Reading an antibody interface on a DUF3293 protein

A helical glutamate stands out on the surface of our target, a DUF3293 domain-containing protein from Aquimonas: in the starting antibody Fv, three side chains of one loop hydrogen-bond to it. All structures and binding effects described here come from a prediction model, and none from the bench.

Target sequence (possibly one domain of the protein): MDDDLRKRFEPLYRATDYVVEDPRLQCRLRIDEPCERLSHWLRLQGYAAAAFITACNPRSEIRTDAENREAMARLRSAVEALGLPALRGLGRAQVGDHHEPSLLVPGLALEAAHALMRRFQQNAFVWFERAAGRARLEWVQPHPDQ

Starting Fv: VH: EVQLVESGGGLIQPGGSLRLSCAASGFTIDMYGISWVRQAPGKGLEWVSVINYNGKTYYADSVKGRFTISRDNSKNTLYLQMSSLRAEDTAVYYCARLAASDKNYWGQGTMVTVSS VL: DIQMTQSPFTLSASVGDRVTITCRASQSIDNMLNWYQQKPGKAPKLLIYAASSLASGVPSRFSGSESGTDFTLTISSLQPEDFATYYCQQLYNLPKTFGQGTKVEIK

Predicted starting complex, target first:
Amino acid sequence: MDDDLRKRFEPLYRATDYVVEDPRLQCRLRIDEPCERLSHWLRLQGYAAAAFITACNPRSEIRTDAENREAMARLRSAVEALGLPALRGLGRAQVGDHHEPSLLVPGLALEAAHALMRRFQQNAFVWFERAAGRARLEWVQPHPDQ
Amino acid sequence: EVQLVESGGGLIQPGGSLRLSCAASGFTIDMYGISWVRQAPGKGLEWVSVINYNGKTYYADSVKGRFTISRDNSKNTLYLQMSSLRAEDTAVYYCARLAASDKNYWGQGTMVTVSS
Amino acid sequence: DIQMTQSPFTLSASVGDRVTITCRASQSIDNMLNWYQQKPGKAPKLLIYAASSLASGVPSRFSGSESGTDFTLTISSLQPEDFATYYCQQLYNLPKTFGQGTKVEIK
């Protein structure tokens, strides 16, 4: 992964709240912080992990609201093809008004999360393993075949 | 423990109707996409339909307009209403929770025979 | 719809043989492919998910790999319980299409 890319965007991603605002689960993630509510919910549902993902603003290049709505619809359809739930989420800047519609997807394998985010041209996503109990920033890796 | 148990199969004449059921236990059915997959005798697997956690439904072209997938969350049960049945609908019907993950579950199947 | 083309349709092998089964997708599906084993009268059993990840309880003689749109299931040393039919399935888009299957028979 390009070190210049990480240097440019990592501070932005760390200064973001990753908010789950679904009727079945309400919680907030921050990179490298614990989230007991998510750990507990995943355990009750029988999941080992979840990914907080978006299709908005590929490569962190701002798109229109209409473009982002269409992209999010395509992401929901892709998650549906995987047979996984897609809980409503929002990436919200800690300072300012910026926000991105997002999804929390429990039960996603790490390799499948990378594949989804490659498909939607994202730089990174937030990964949560119940065993670790904390969110981490995961940089999207190129496909191993490339 | 996750279990899926199909029922409602049987022998039916062409043009007939039949409703299959899939009772789920060990998880809440409205949290997942649950599919019907069928297999004609001596043939391969064919994906038929899914109802997703948000209630949206999708169908294979071969059954579109004739089959309806639904669920009753209070009974934790999935249904497949089949109508205008044809000989080529003869198959074992599985309900399945299919994912790109280790958590992939299948029922035992129920046999539907469409014969004049 | 994404079509999955399996080869061979039927494969004859002896216990101890290395067995290779291929599945070709009609478009890029990234790693969104499962492999299943099915024995007569039984439901399919997941072997491999995400193209190469081994499912829980599956013996290490099974492996999956990918190159472009070509996917491979390998059994490194065939055992008597491995005589079965094998299917690939893509999960990239709906409908979640299967390959036509590969039957592995005793030589």

Numbering runs sequentially along each chain rather than by an antibody scheme. Binder residues are marked VH or VL, and unmarked residues are the target's. The glutamate is Glu80, held by VH Asn52, Asn54 and Tyr58. VH also reaches loops bearing Arg24, Tyr47 and Pro85, while VL covers Ala81, Leu82 and the helix from Glu111 to Arg119. Each step modifies the parent, meaning the best design so far.

Step 1. What does VL Tyr92→Leu do in CDR-L3? Result: The variant scores far below the parent and is dropped. The tyrosine packs against Arg119 and hydrogen-bonds to it through both side chain and backbone. With leucine, the model finds no reliable binding arrangement. Leucine has neither a hydroxyl nor a flat ring to lay against arginine, which plausibly explains the loss.

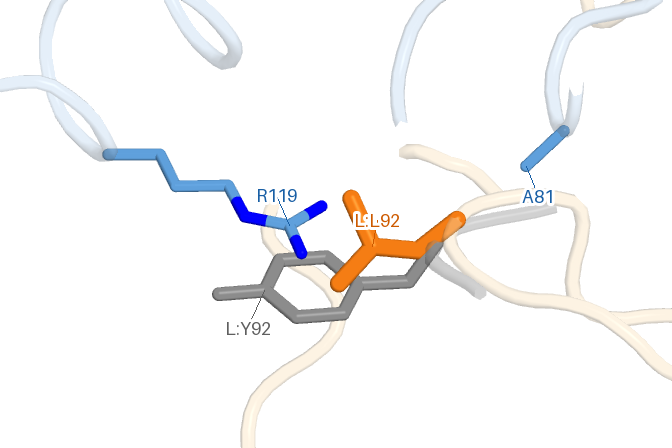
VL Tyr92→Leu is overlaid on the parent's pose near Ala81 and Arg119, with the old side chain gray, the new one orange and target residues blue. Throughout, dashed lines are the polar contacts of just the one model drawn; the text follows the consensus of the predictions, so the two can differ.

Step 2. How does VH Leu98→Tyr fare in CDR-H3? Result: Predicted binding is essentially unchanged, and the parent stays. Leucine only grazes Leu82 and Gly83, and tyrosine only grazes Leu82. Elsewhere, the VH Met31 backbone gains a hydrogen bond to Tyr47 and VH Tyr53 settles against Arg24, with no net benefit. The position appears peripheral.

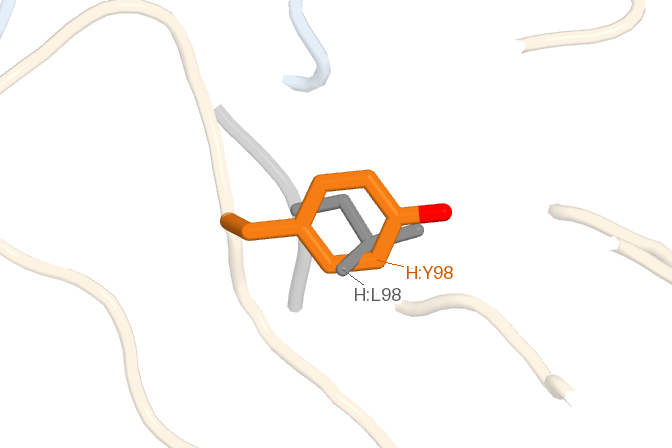
VH Leu98→Tyr is shown with no target residue near enough to draw.

Step 3. What follows from VH Asn52→Arg/VL Tyr49→Phe? Result: The pair is predicted to weaken binding and is set aside. In CDR-H2, arginine trades the asparagine's hydrogen bond to Glu80 for a salt bridge. VH Tyr53 gains packing on Glu80, but VH Tyr58 loses its hydrogen bond there. Framework position VL 49 skims Ala109 with either ring. The long arginine may disturb the polar cluster despite its complementary charge, though neither substitution is tested alone.

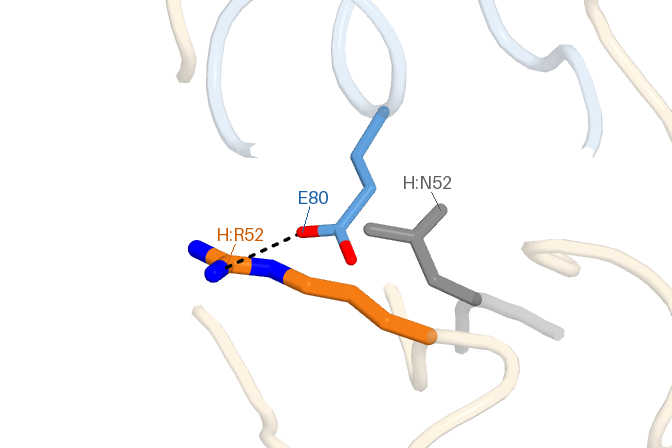
VH Asn52→Arg is shown beside Glu80.

Step 4. And what of VH Asn52→Trp/VL Asp30→Asn? Result: This is a much poorer predicted binder, with no dependable pose, so the parent is retained. In the parent, VH Asn52 bonds to Glu80, while VL Asp30 in CDR-L1 rests on Ala115 and forms a salt bridge with Arg118. Tryptophan could crowd the first site, and asparagine removes the charge at the second. Either or both may be responsible.

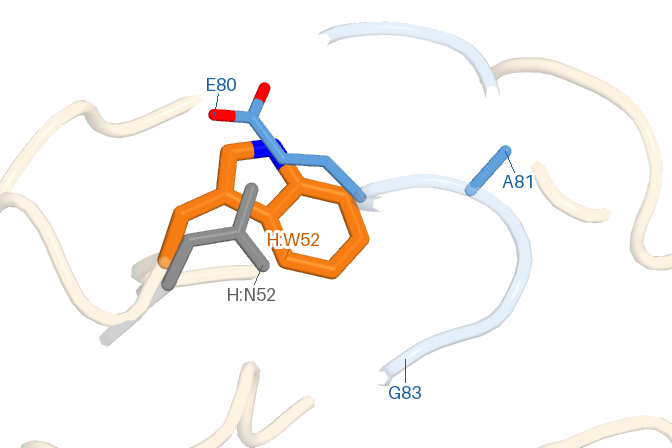
VH Asn52→Trp is overlaid on the parent's pose near Glu80, Ala81 and Gly83.

Step 5. Where does VH Tyr53→Trp/VL Ser53→Asn lead? Result: It scores above the parent and takes its place. In CDR-H2, tryptophan keeps the tyrosine's packing on Pro85 and Ala86 but gives up a hydrogen bond to the Ala86 backbone. In CDR-L2, serine and asparagine alike hardly reach Glu111. A broader ring may cover the nonpolar loop better, but the contacts show no clear gain, and the credit belongs to the pair.

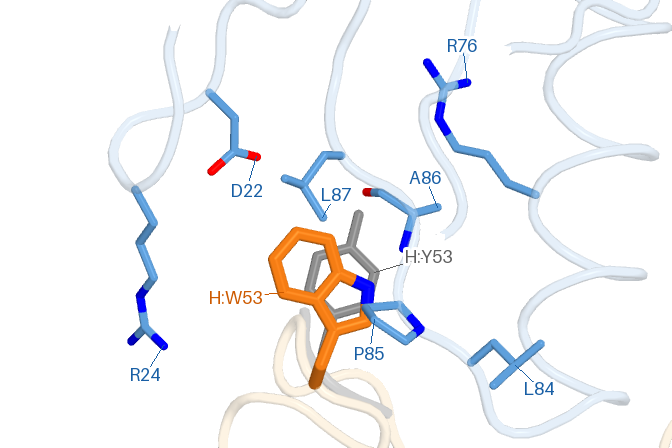
VH Tyr53→Trp is shown among target residues including Arg24, Arg76, Pro85 and Ala86.

Step 6. What is the effect of VH Met31→Glu/VL Met32→Val? Result: The substitutions are predicted to diminish binding and are not kept. In CDR-H1, methionine packs on Arg24 and Trp41, whereas glutamate merely brushes Gln45 and Pro85. In CDR-L1, methionine spans Leu82, Ala112, Ala115 and Leu116, while the shorter valine reaches only Leu82. VH Tyr32 also loses a hydrogen bond to the Gln45 backbone. Reduced packing on both chains is the likely cost.

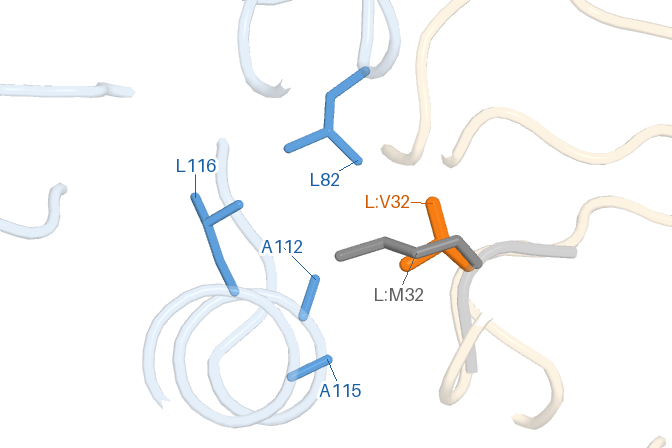
VL Met32→Val is shown with Leu82, Ala112, Ala115 and Leu116.

Step 7. How does CDR-L3 respond to VL Leu91→Arg/VL Leu94→Tyr? Result: The design falls far below the parent in score and is discarded. The two leucines lie against Leu82 and Ala81 respectively, and the variant cannot be placed with confidence. A charge pressed against nonpolar Leu82 could be costly, but the tyrosine may also contribute.

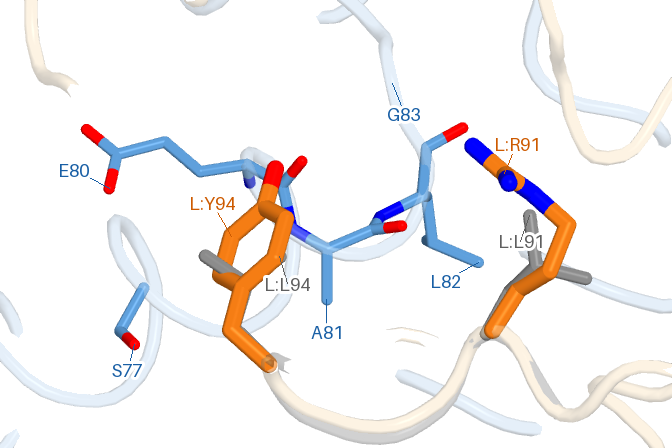
VL Leu91→Arg/VL Leu94→Tyr is overlaid on the parent's pose near Glu80, Ala81 and Leu82.

Step 8. What happens with VH Asp30→Glu in CDR-H1? Result: It scores about level with the parent, which stays. The aspartate forms a salt bridge with Arg24 in the starting model but has only a marginal contact in this parent. Glutamate makes no consistent contact at all, so there seems little here to lose.

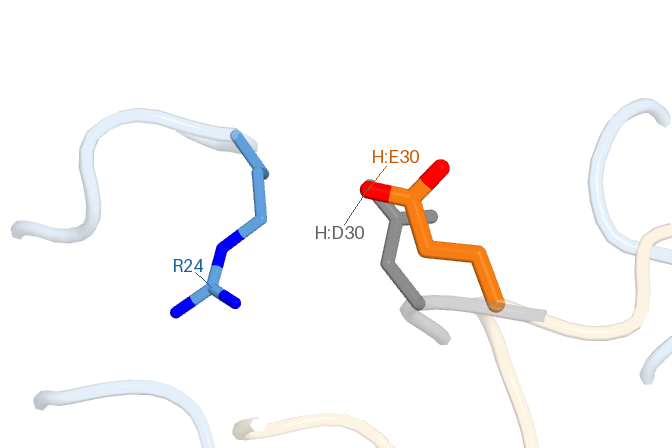
VH Asp30→Glu is shown with Arg24.

Step 9. What does VH Lys103→Phe do in CDR-H3? Result: Predicted binding holds steady, and the substitution is not adopted. Both side chains just skirt Gly46. That a charge and an aromatic ring do equally well suggests a position at the rim of the interface.

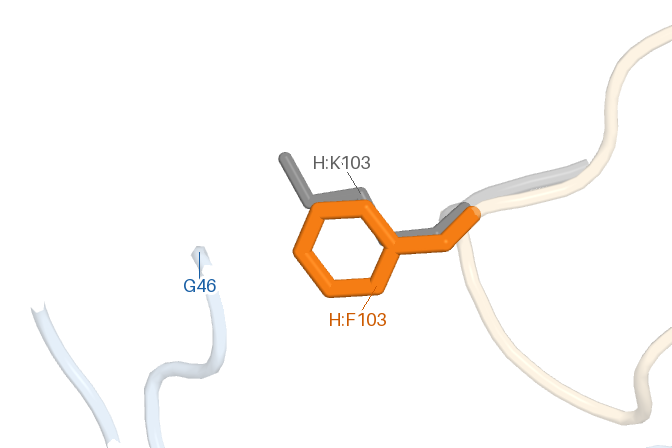
VH Lys103→Phe is shown with Gly46.

Step 10. How does VL Lys96→Phe fare in CDR-L3? Result: It is predicted to weaken binding sharply, and the parent stands. Lysine packs on Ala81 and hydrogen-bonds to its backbone, whereas the phenylalanine variant has no trustworthy pose. Carbonyls near the end of a helix are good partners for an ammonium group. Phenylalanine cannot donate that bond, and its bulk may also interfere.

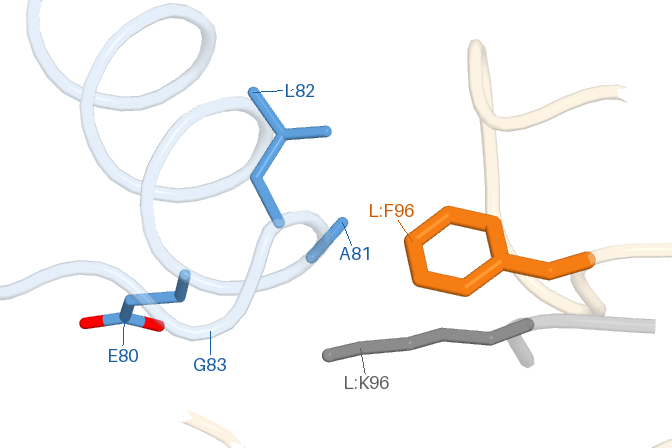
VL Lys96→Phe is shown with Glu80, Ala81, Leu82 and Gly83.

Step 11. What comes of VH Asn54→Ser/VL Asp30→Glu? Result: The pair is predicted to boost binding and becomes the parent. Serine in CDR-H2 only brushes Glu80, where asparagine makes a hydrogen bond. Glutamate in CDR-L1 keeps the packing on Ala115, adds packing on Arg119, and moves the salt bridge from Arg118 to Arg119. Meanwhile, VH Tyr32 and VH Tyr58 lose hydrogen bonds to the Gln45 backbone and Glu80 respectively, and VL Met32 leaves Ala115. The longer acid's reach may outweigh these losses, but its share is not isolated.

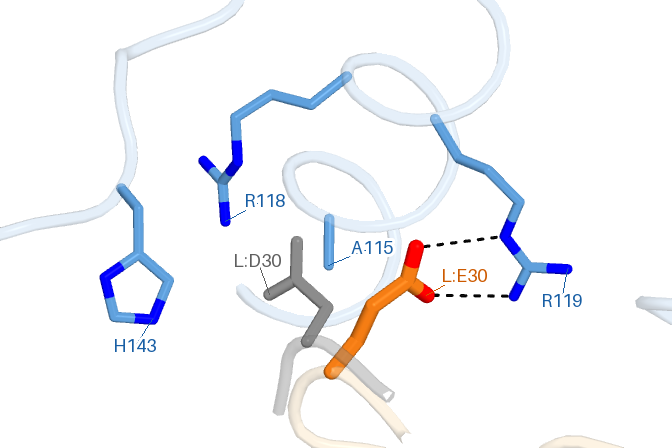
VL Asp30→Glu is shown with Ala115, Arg118, Arg119 and His143.

Step 12. What about VH Ser54→Met/VH Leu98→Tyr? Result: The combination scores far below the parent and is rejected. The original side chains only lightly touch Glu80 and Leu82/Gly83 respectively, yet the variant yields no credible pose. Since the tyrosine is neutral in step 2, suspicion falls on a long, nonpolar methionine beside Glu80. The parent has changed since then, however, so this remains an inference.

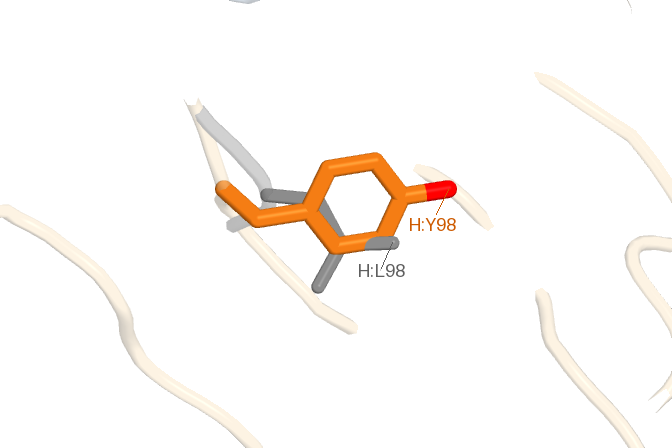
VH Leu98→Tyr is overlaid on the parent's pose, with no target residue near enough to draw.

Step 13. What does VL Leu94→Phe do in CDR-L3? Result: This is a better predicted binder, and it is carried forward. Leucine scarcely reaches Ala81 in this parent, while phenylalanine packs on both Glu80 and Ala81, apparently filling spare room along the helix. With a ring accepted here, the loss in step 7 more likely reflects VL Arg91 or the tyrosine's hydroxyl.

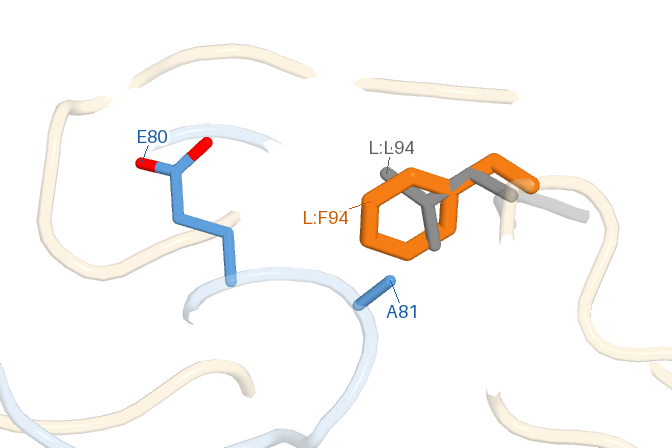
VL Leu94→Phe is shown against Glu80 and Ala81.

Step 14. How does VH Lys103→Arg fare in CDR-H3? Result: It scores much like the parent, which is kept. Lysine now packs on Gly46 and Tyr47. Arginine keeps the Gly46 packing and hydrogen-bonds to that residue's backbone, but loses Tyr47. The exchange looks even, consistent with the tolerance seen in step 9.

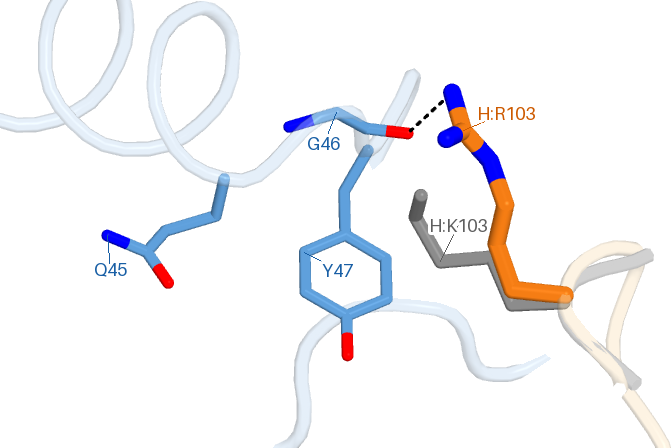
VH Lys103→Arg is shown with Gln45, Gly46 and Tyr47.

The best design comes from step 13 and carries VH Tyr53→Trp/VH Asn54→Ser/VL Asp30→Glu/VL Ser53→Asn/VL Leu94→Phe. It is a far better predicted binder than the start, with a confidently modelled interface.

Final Fv: VH: EVQLVESGGGLIQPGGSLRLSCAASGFTIDMYGISWVRQAPGKGLEWVSVINWSGKTYYADSVKGRFTISRDNSKNTLYLQMSSLRAEDTAVYYCARLAASDKNYWGQGTMVTVSS VL: DIQMTQSPFTLSASVGDRVTITCRASQSIENMLNWYQQKPGKAPKLLIYAASNLASGVPSRFSGSESGTDFTLTISSLQPEDFATYYCQQLYNFPKTFGQGTKVEIK

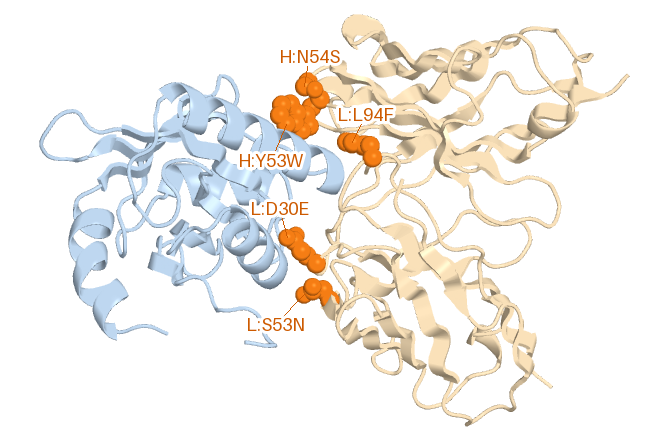
The whole final complex is shown with the target pale blue, the binder pale orange and side chains that differ from the start as orange spheres.

What does this target want? The predictions favor nonpolar cover from Glu80 to Leu82, supplied by VL Phe94, Leu91 and Met32, with VL Lys96 bonding to the Ala81 backbone. At Arg119 they favor the ring of VL Tyr92 and an acid at VL 30. Compact polar residues suit the edge of Glu80, where VH Asn52 packs and VH Ser54 makes a hydrogen bond in the final model. A large aromatic at VH 53 suits Ala86, and VH Met31 packs on Arg24, though the evidence for both comes from paired substitutions. VH 30, 98 and 103 show little preference among the single substitutions tried.

The predictions most clearly disfavor leucine at VL 92 and phenylalanine at VL 96. On the less direct evidence of pairs, they also argue against bulky residues at VH 52 or 54, a positive charge at VL 91, and a shorter side chain at VL 32.